Editing a nanobody against a small ubiquitin-related modifier

The target is a small ubiquitin-related modifier from Pentapetalae: MSGLTNQEEDKKPADQSAHINLKVKGQDGNEVFFRIKRSTQLKKLMNAYCDRQSVELNSIAFLFDGRRLRGEQTPDEVSLSFSLSICVK

The starting nanobody, numbered sequentially along its chain, is: EVQLVESGGGLVQTGGSLRLSCTASGSISSFDFIGWYRQVPGTQYELVAGISSGGSIEYEDSVKGRFTISRDNAKNTLYLQMNSLKPEDTGMYYCAGNELGDIPLSWGQGTQVTVSS

This is the structural model for those sequences.
Amino acid sequence: MSGLTNQEEDKKPADQSAHINLKVKGQDGNEVFFRIKRSTQLKKLMNAYCDRQSVELNSIAFLFDGRRLRGEQTPDEVSLSFSLSICVK
Amino acid sequence: EVQLVESGGGLVQTGGSLRLSCTASGSISSFDFIGWYRQVPGTQYELVAGISSGGSIEYEDSVKGRFTISRDNAKNTLYLQMNSLKPEDTGMYYCAGNELGDIPLSWGQGTQVTVSS
Repeated sequence: MSGLTNQEEDKKPADQSAHINLKVKGQDGNEVFFRIKRSTQLKKLMNAYCDRQSVELNSIAFLFDGRRLRGEQTPDEVSLSFSLSICVK
Repeated sequence: EVQLVESGGGLVQTGGSLRLSCTASGSISSFDFIGWYRQVPGTQYELVAGISSGGSIEYEDSVKGRFTISRDNAKNTLYLQMNSLKPEDTGMYYCAGNELGDIPLSWGQGTQVTVSS
């Protein structure tokens, strides 16, 4: 990950980078990469992933570090980084 | 579903230069975002440089002043001019982007850049 979200780092004006890169890994091992704004609700990513994989949103769960993500959350709210997400039905 | 093909990687000494190219199968001007990512072995991917549809350009802090991203819409090609290369720039460089209305990134296969001391 870029240094824009480091845990205790010198905060720079480059924090104006409003985007984050995310990886979603399905149970079949397929990976889909996204670039979204840190303020974007994860629902947009979830919908795009489901559309690409031709699955229903309510048939899968998006997980980060063992926690189920909700569509109303944003990357900023859950401190997402360039990490794996596992979908569990 | 646009295809992206990178070229221009190679072995170069510290202080050297390389120019990477990325050719798109569709119109490069239709991308909402297109840029260069790199992965140093054992690490996460990081954005090196990118261009947004409005023409905004961004660079990762460690490459500012050394790398220049540009595009040639007539040739459907994205470029990365890399000057003053350092060993820490070694990695696999990928061209990646998303077309307007599409959120998932499309990725090229990558081109290796190796900077020796």

All structures here are computed, so every effect on binding is a prediction rather than a measurement.

The first candidate is D102I, and its predicted binding is a gain over the starting design. Neither Asp nor Ile at this CDR3 position holds a steady target contact. The changes appear in the binder's framework, where Tyr37 picks up target Phe82, and Gln44 leaves Phe82 to lie against target Ser83 and hydrogen-bond to its backbone. The benefit therefore seems indirect. This design becomes the baseline.

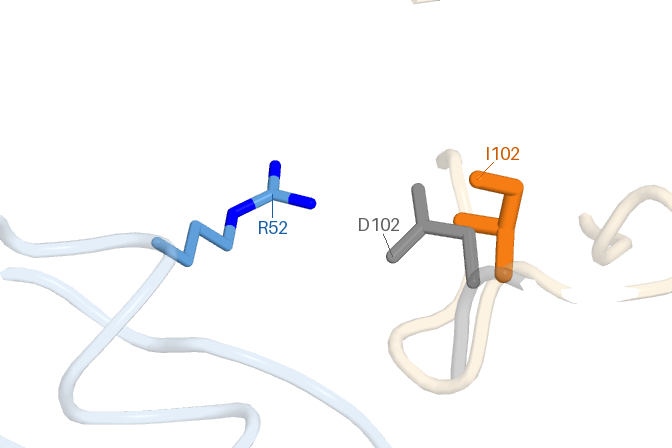
D102I is shown with target Arg52, the old side chain in gray, the new one in orange and the target in blue. Dashes in these pictures mark polar contacts in a single prediction; the text counts only contacts that most of the models share.

The predicted consequence of P104I is sharply weakened binding. In the baseline, CDR3 Pro104 sits against Val32 and Phe34 on a target strand and Ala48 and Arg52 on the target helix. The variant has no reliable pose, so contacts cannot tell us why isoleucine fails in this sequence. Proline stays.

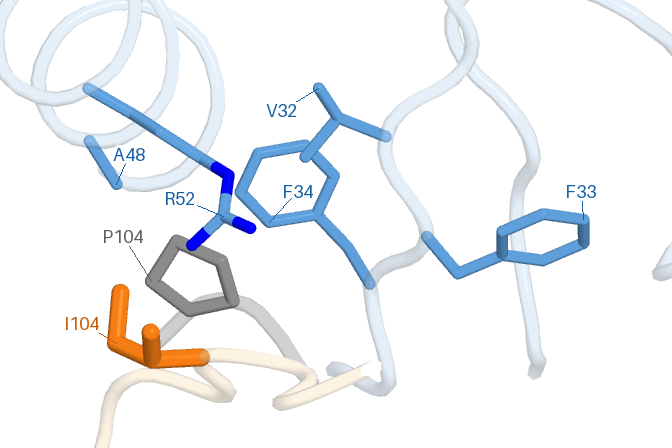
P104I is shown with target Val32, Phe33, Phe34, Ala48 and Arg52.

The I103D variant roughly keeps its predicted affinity. Ile103 in CDR3 rests on target Phe34, Lys44 and Ala48, whereas aspartate only grazes Phe34. The binder shifts and loses its new framework contacts with target Phe82 and Ser83, but its Ile102 now reaches target Lys44, which may compensate. The edit is not kept.

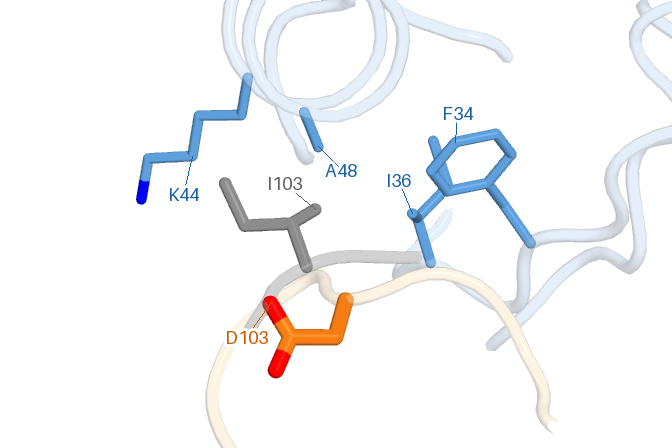
I103D is shown with target Phe34, Ile36, Lys44 and Ala48.

L105F is predicted to weaken binding. Leu105 in CDR3 makes a main-chain hydrogen bond with target Phe33 and lies along the strand from Phe33 to Arg35. The variant cannot be placed with confidence, so it is only an inference that a rigid, larger ring fits poorly so close to the strand. Leucine stays.

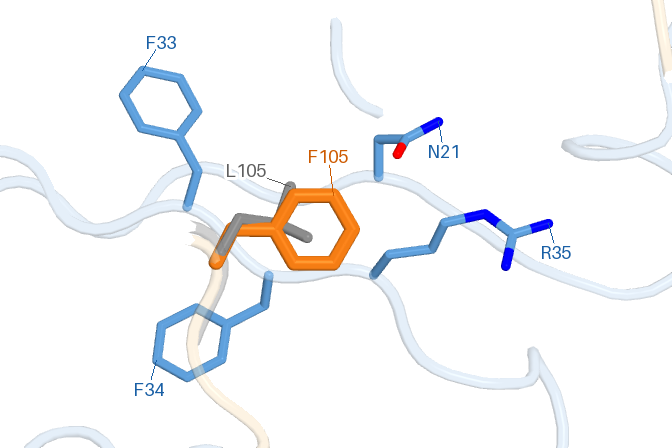
L105F, laid onto the earlier design's pose, is shown with target Asn21, Phe33, Phe34 and Arg35.

Against the target, F33Y+I103L+P104K is predicted to perform far worse than the baseline. The binder's own Phe33, in CDR1, normally leans on target Arg35, while its Ile103 and Pro104 span the target strand and helix. No dependable pose emerges. A lysine near target Arg52 could be repelled, but the three edits cannot be separated, and all are dropped.

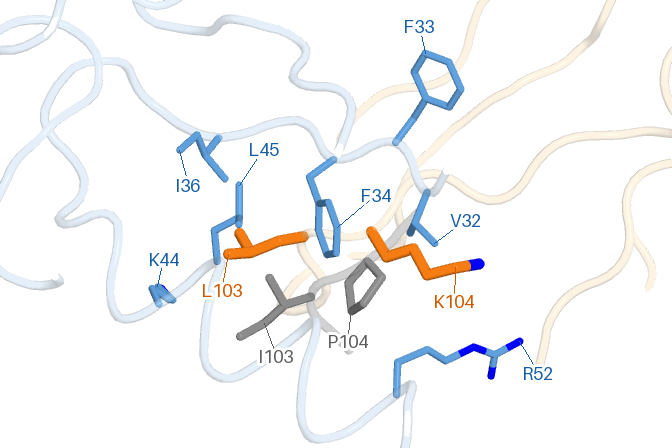
I103L and P104K are shown with target residues including Phe34, Ile36, Lys44 and Arg52.

In this binder, P104A boosts predicted binding. Alanine keeps target Phe34 and Arg52 but gives up Val32 and Ala48. Next door, binder Ile103 gains a main-chain hydrogen bond with target Arg35 and a contact with Ile36, while binder Gln44 loses its hydrogen bond to target Ser83. Removing the proline ring may let the loop pair more closely with the strand here. The baseline now carries D102I+P104A.

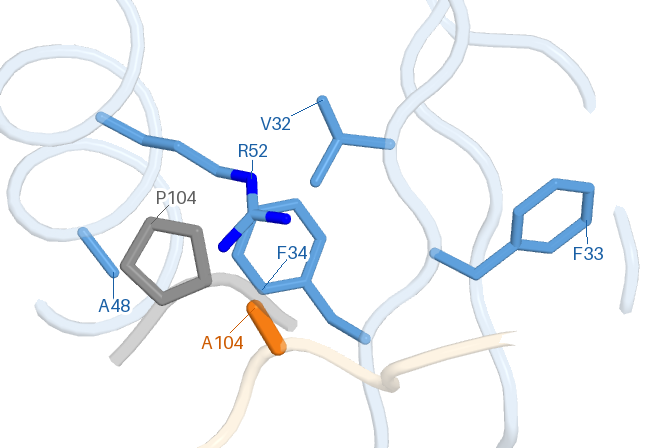
P104A is shown with target Val32, Phe33, Phe34, Ala48 and Arg52.

I103D is examined again on this baseline, and the result is a loss in predicted binding. Binder Ile103 now touches target Phe34, Ile36, Lys44, Leu45 and Ala48. Aspartate keeps the main-chain bond and adds a salt bridge to Lys44, but lets go of Phe34, Leu45 and Ala48, and binder Tyr37 loses target Phe82. In this setting the charge pair apparently does not repay the lost nonpolar packing, so isoleucine stays.

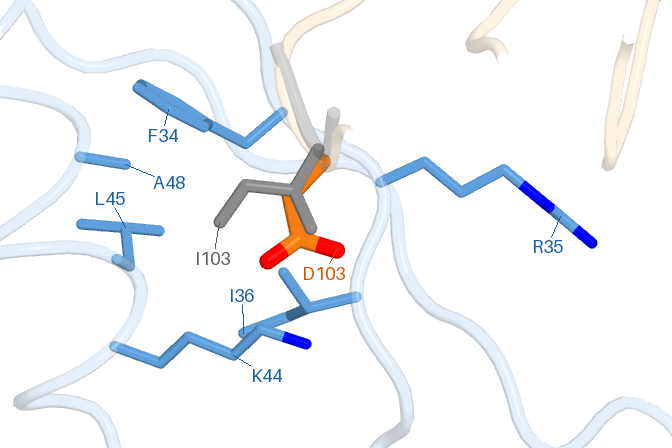
I103D is shown with target Phe34, Arg35, Ile36, Lys44, Leu45 and Ala48.

The computed consequence of I57L is essentially preserved binding. Neither isomer at this CDR2 position makes a lasting contact with the target, which fits a neutral swap. The baseline is unchanged.

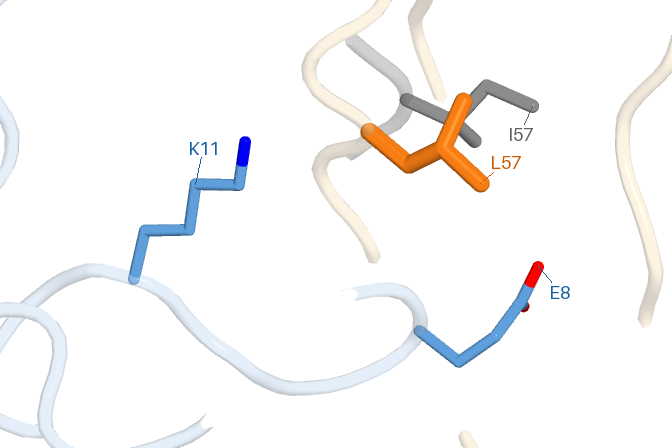
I57L is shown with target Glu8 and Lys11.

The I57L+I102T+A104I variant gains predicted affinity and becomes the baseline. Binder residues 57 and 102 still have no steady contacts, while Ile104 keeps target Phe34 and Arg52 and recovers Val32 and Ala48. Fuller packing between strand and helix is a plausible reason, though no edit is isolated. The earlier P104I candidate also had Ile104 and fared very badly, yet differs from this one only at 57 and 102. The surrounding sequence evidently matters in a way the contacts do not explain.

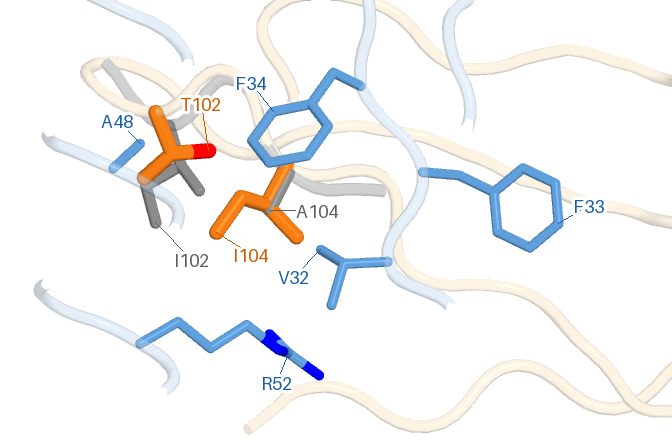
A104I and I102T are shown with target Val32, Phe33, Phe34, Ala48 and Arg52.

N98I+I103P+I104T, all in CDR3, is predicted to weaken binding greatly. Ile98 settles against target Arg35, which asparagine only brushed. However, Pro103 loses target Leu45 despite keeping the main-chain bond, and Thr104 loses target Val32 and Ala48. Thinner coverage of this nonpolar patch may be the cause, but no single edit can be blamed. None is kept.

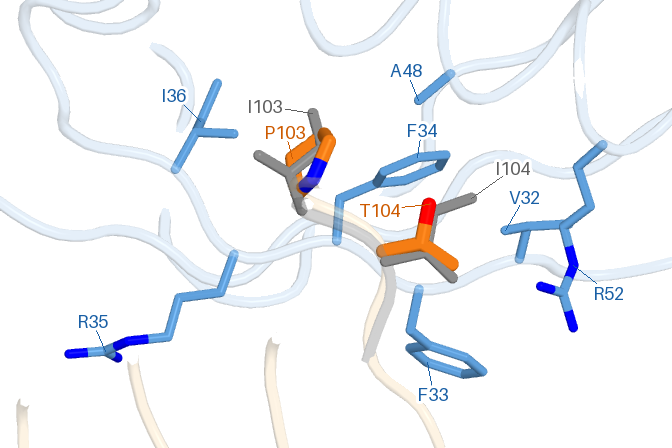
I103P and I104T are shown with target residues including Val32, Phe34, Ile36, Ala48 and Arg52.

The S56E+L100I+I103D candidate is predicted to perform on par with the baseline. Binder positions 56 in CDR2 and 100 in CDR3 have no stable contacts before or after. Asp103 again trades target Phe34, Leu45 and Ala48 for a salt bridge with Lys44, and binder Ile104 also loses Ala48. The contacts do not show why the trade is tolerated this time. The baseline stands.

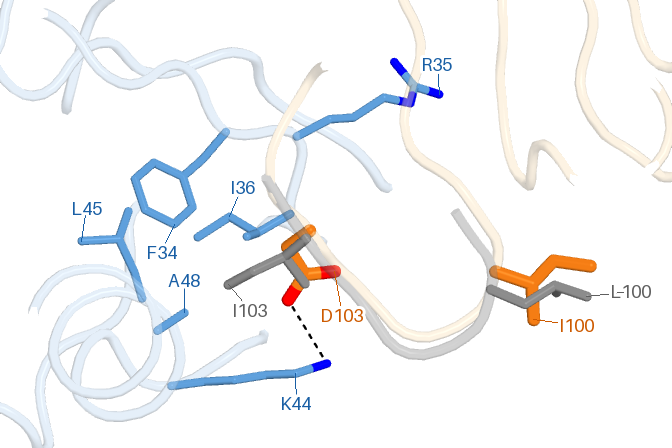
I103D and L100I are shown with target Phe34, Arg35, Ile36, Lys44, Leu45 and Ala48.

On its own, S56E does not appreciably alter predicted binding. Serine has no steady partner, and glutamate only skims target Lys12, probably too loosely for the opposite charges to matter. It is not carried forward.

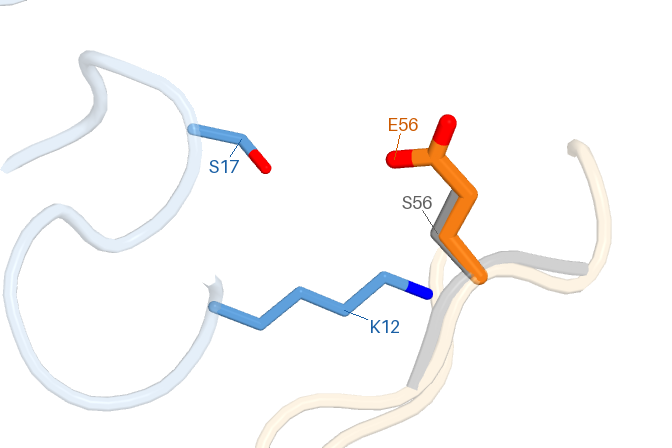
S56E is shown with target Lys12 and Ser17, with the old binder laid onto the new pose.

For D32E+L100I+I103D, the predicted result is parity with the baseline. Binder residue 32, in CDR1, and residue 100 remain without steady contacts. Asp103 pairs with target Lys44 at the cost of much of isoleucine's packing, binder Ile104 loses target Ala48, and framework Trp107 gains target Phe82. Both neutral Asp103 combinations include L100I, but that edit is not tested alone, so any compensation is conjecture. These edits are set aside.

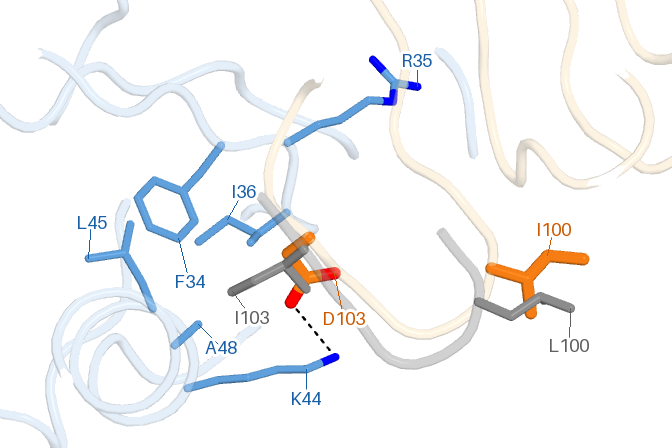
I103D and L100I are shown beside target Phe34, Arg35, Ile36, Lys44, Leu45 and Ala48.

The expected consequence of F33A in the binder is weakened binding. Alanine still touches target Arg35, but the pose moves. Arg35 swaps its salt bridge from binder Glu58 to Asp32 and gains a contact with binder Asn98, while binder Tyr37 loses its packing against target Asn21. The phenyl ring may help hold the arginine in its original arrangement, and it is retained.

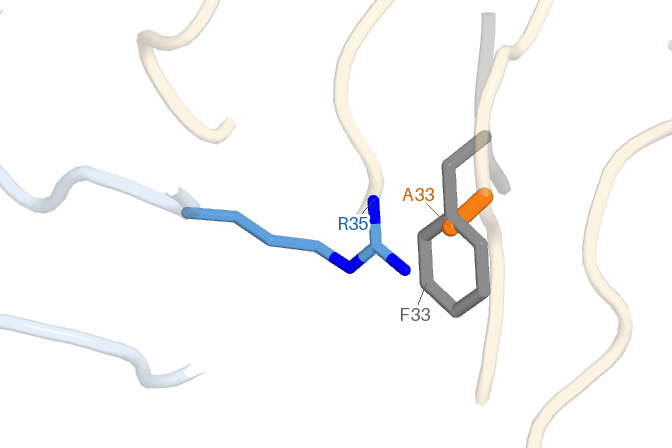
Binder edit F33A is shown with target Arg35.

The L105N variant loses a great deal of predicted affinity. Asparagine preserves the main-chain bond with target Phe33 and adds a hydrogen bond to target Asn21, but no longer lies against Arg35. The binder shifts, and its Ile104 comes off target Val32 and Ala48. The new polar bond seems a poor substitute for leucine's nonpolar fit, so the baseline holds.

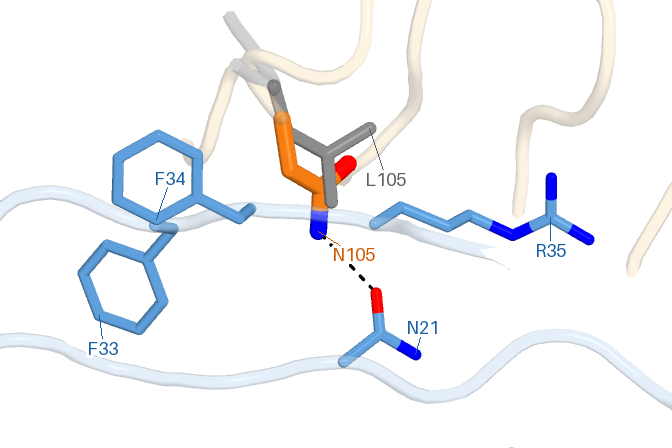
L105N is shown with target Asn21, Phe33, Phe34 and Arg35.

F33D in the binder is computed to weaken binding. Aspartate stays against target Arg35 and even forms a salt bridge with it. The contacts alone do not explain the loss, but a broad aromatic face may suit this arginine better than another carboxylate, given that binder Glu58 already supplies one. Phenylalanine stays.

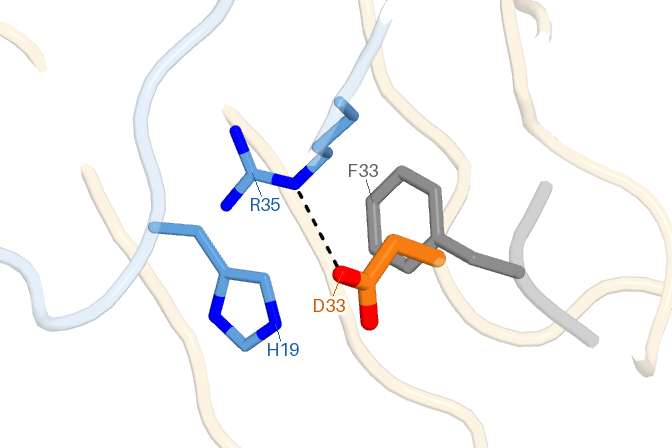
Binder edit F33D is shown with target His19 and Arg35.

The F33Y+I103Y+L105P candidate is predicted to perform far worse than the baseline. It alters the binder's ring against target Arg35 and both CDR3 residues that hydrogen-bond to the target strand, and no trustworthy pose results. Proline lacks an amide hydrogen and could disrupt pairing with target Phe33, though either tyrosine may also contribute. All three are dropped.

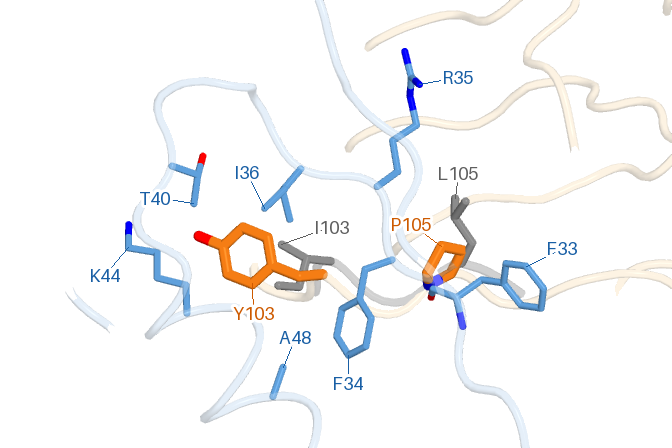
I103Y and L105P are shown with target residues including Phe33, Phe34, Arg35, Ile36 and Lys44.

In this binder, F33S greatly reduces predicted binding. Serine touches and hydrogen-bonds to target Arg35, but as with alanine the pose shifts and the arginine leaves binder Glu58 for Asp32. This again suggests that a small polar group cannot replace the ring. The edit is discarded.

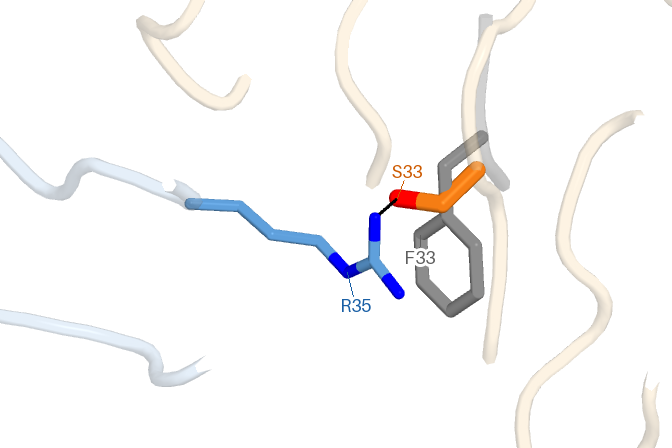
Binder edit F33S is shown with target Arg35.

For I103R, modelled binding shows a large loss relative to the baseline. Arginine keeps the main-chain bond with target Arg35 and contacts with Ile36 and Lys44, but loses Phe34, Leu45 and Ala48 as the pose moves. Aspartate gave up similar packing while attracting target Lys44. Arginine instead puts a like charge beside it, which probably explains the heavier penalty. Isoleucine stays.

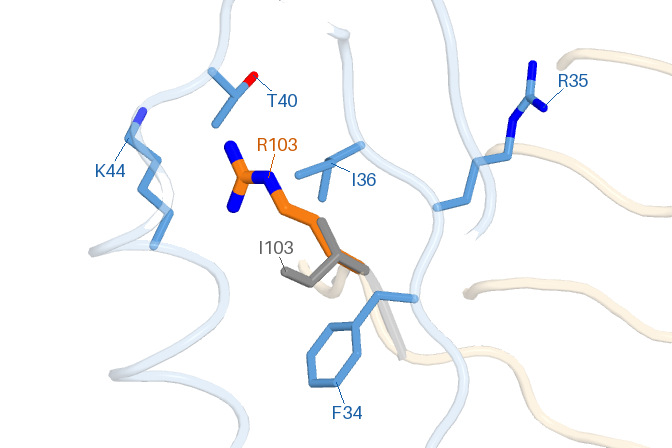
I103R is shown with target Phe34, Arg35, Ile36, Thr40 and Lys44, with the old binder laid onto the new pose.

The best design overall carries I57L+D102T+P104I relative to the start. It is predicted to bind far better than the starting nanobody, with moderate confidence in the modelled interface. Its sequence is: EVQLVESGGGLVQTGGSLRLSCTASGSISSFDFIGWYRQVPGTQYELVAGISSGGSLEYEDSVKGRFTISRDNAKNTLYLQMNSLKPEDTGMYYCAGNELGTIILSWGQGTQVTVSS

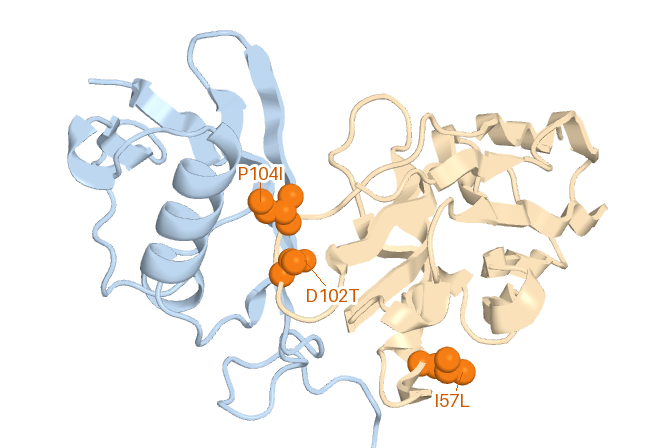
The final complex is shown with the target in pale blue, the binder in pale orange and the side chains that differ from the start as orange spheres.

For this target, the predictions favor a CDR3 that pairs with the strand, through main-chain bonds from binder 103 to target Arg35 and binder 105 to target Phe33, while covering the surface between strand and helix with aliphatic side chains. Isoleucine suits binder position 103, where aspartate is at best neutral, and leucine suits 105. At 104, alanine improves on proline, and isoleucine is favored in the company of Leu57 and Thr102 but not Ile57 and Ile102, so even positions without steady contacts deserve attention.

Outside CDR3, the favored arrangement holds target Arg35 with the binder's Phe33 ring and Glu58 carboxylate. Framework Tyr37, Tyr45 and Trp107 together cover target Asn21, Phe33 and Phe82, although no edit tests them. The predictions argue against a positive charge beside target Lys44, against phenylalanine or asparagine at binder 105, and against small residues at binder 33. An added hydrogen bond or salt bridge brings no predicted gain here when it replaces a well-fitted hydrophobic side chain.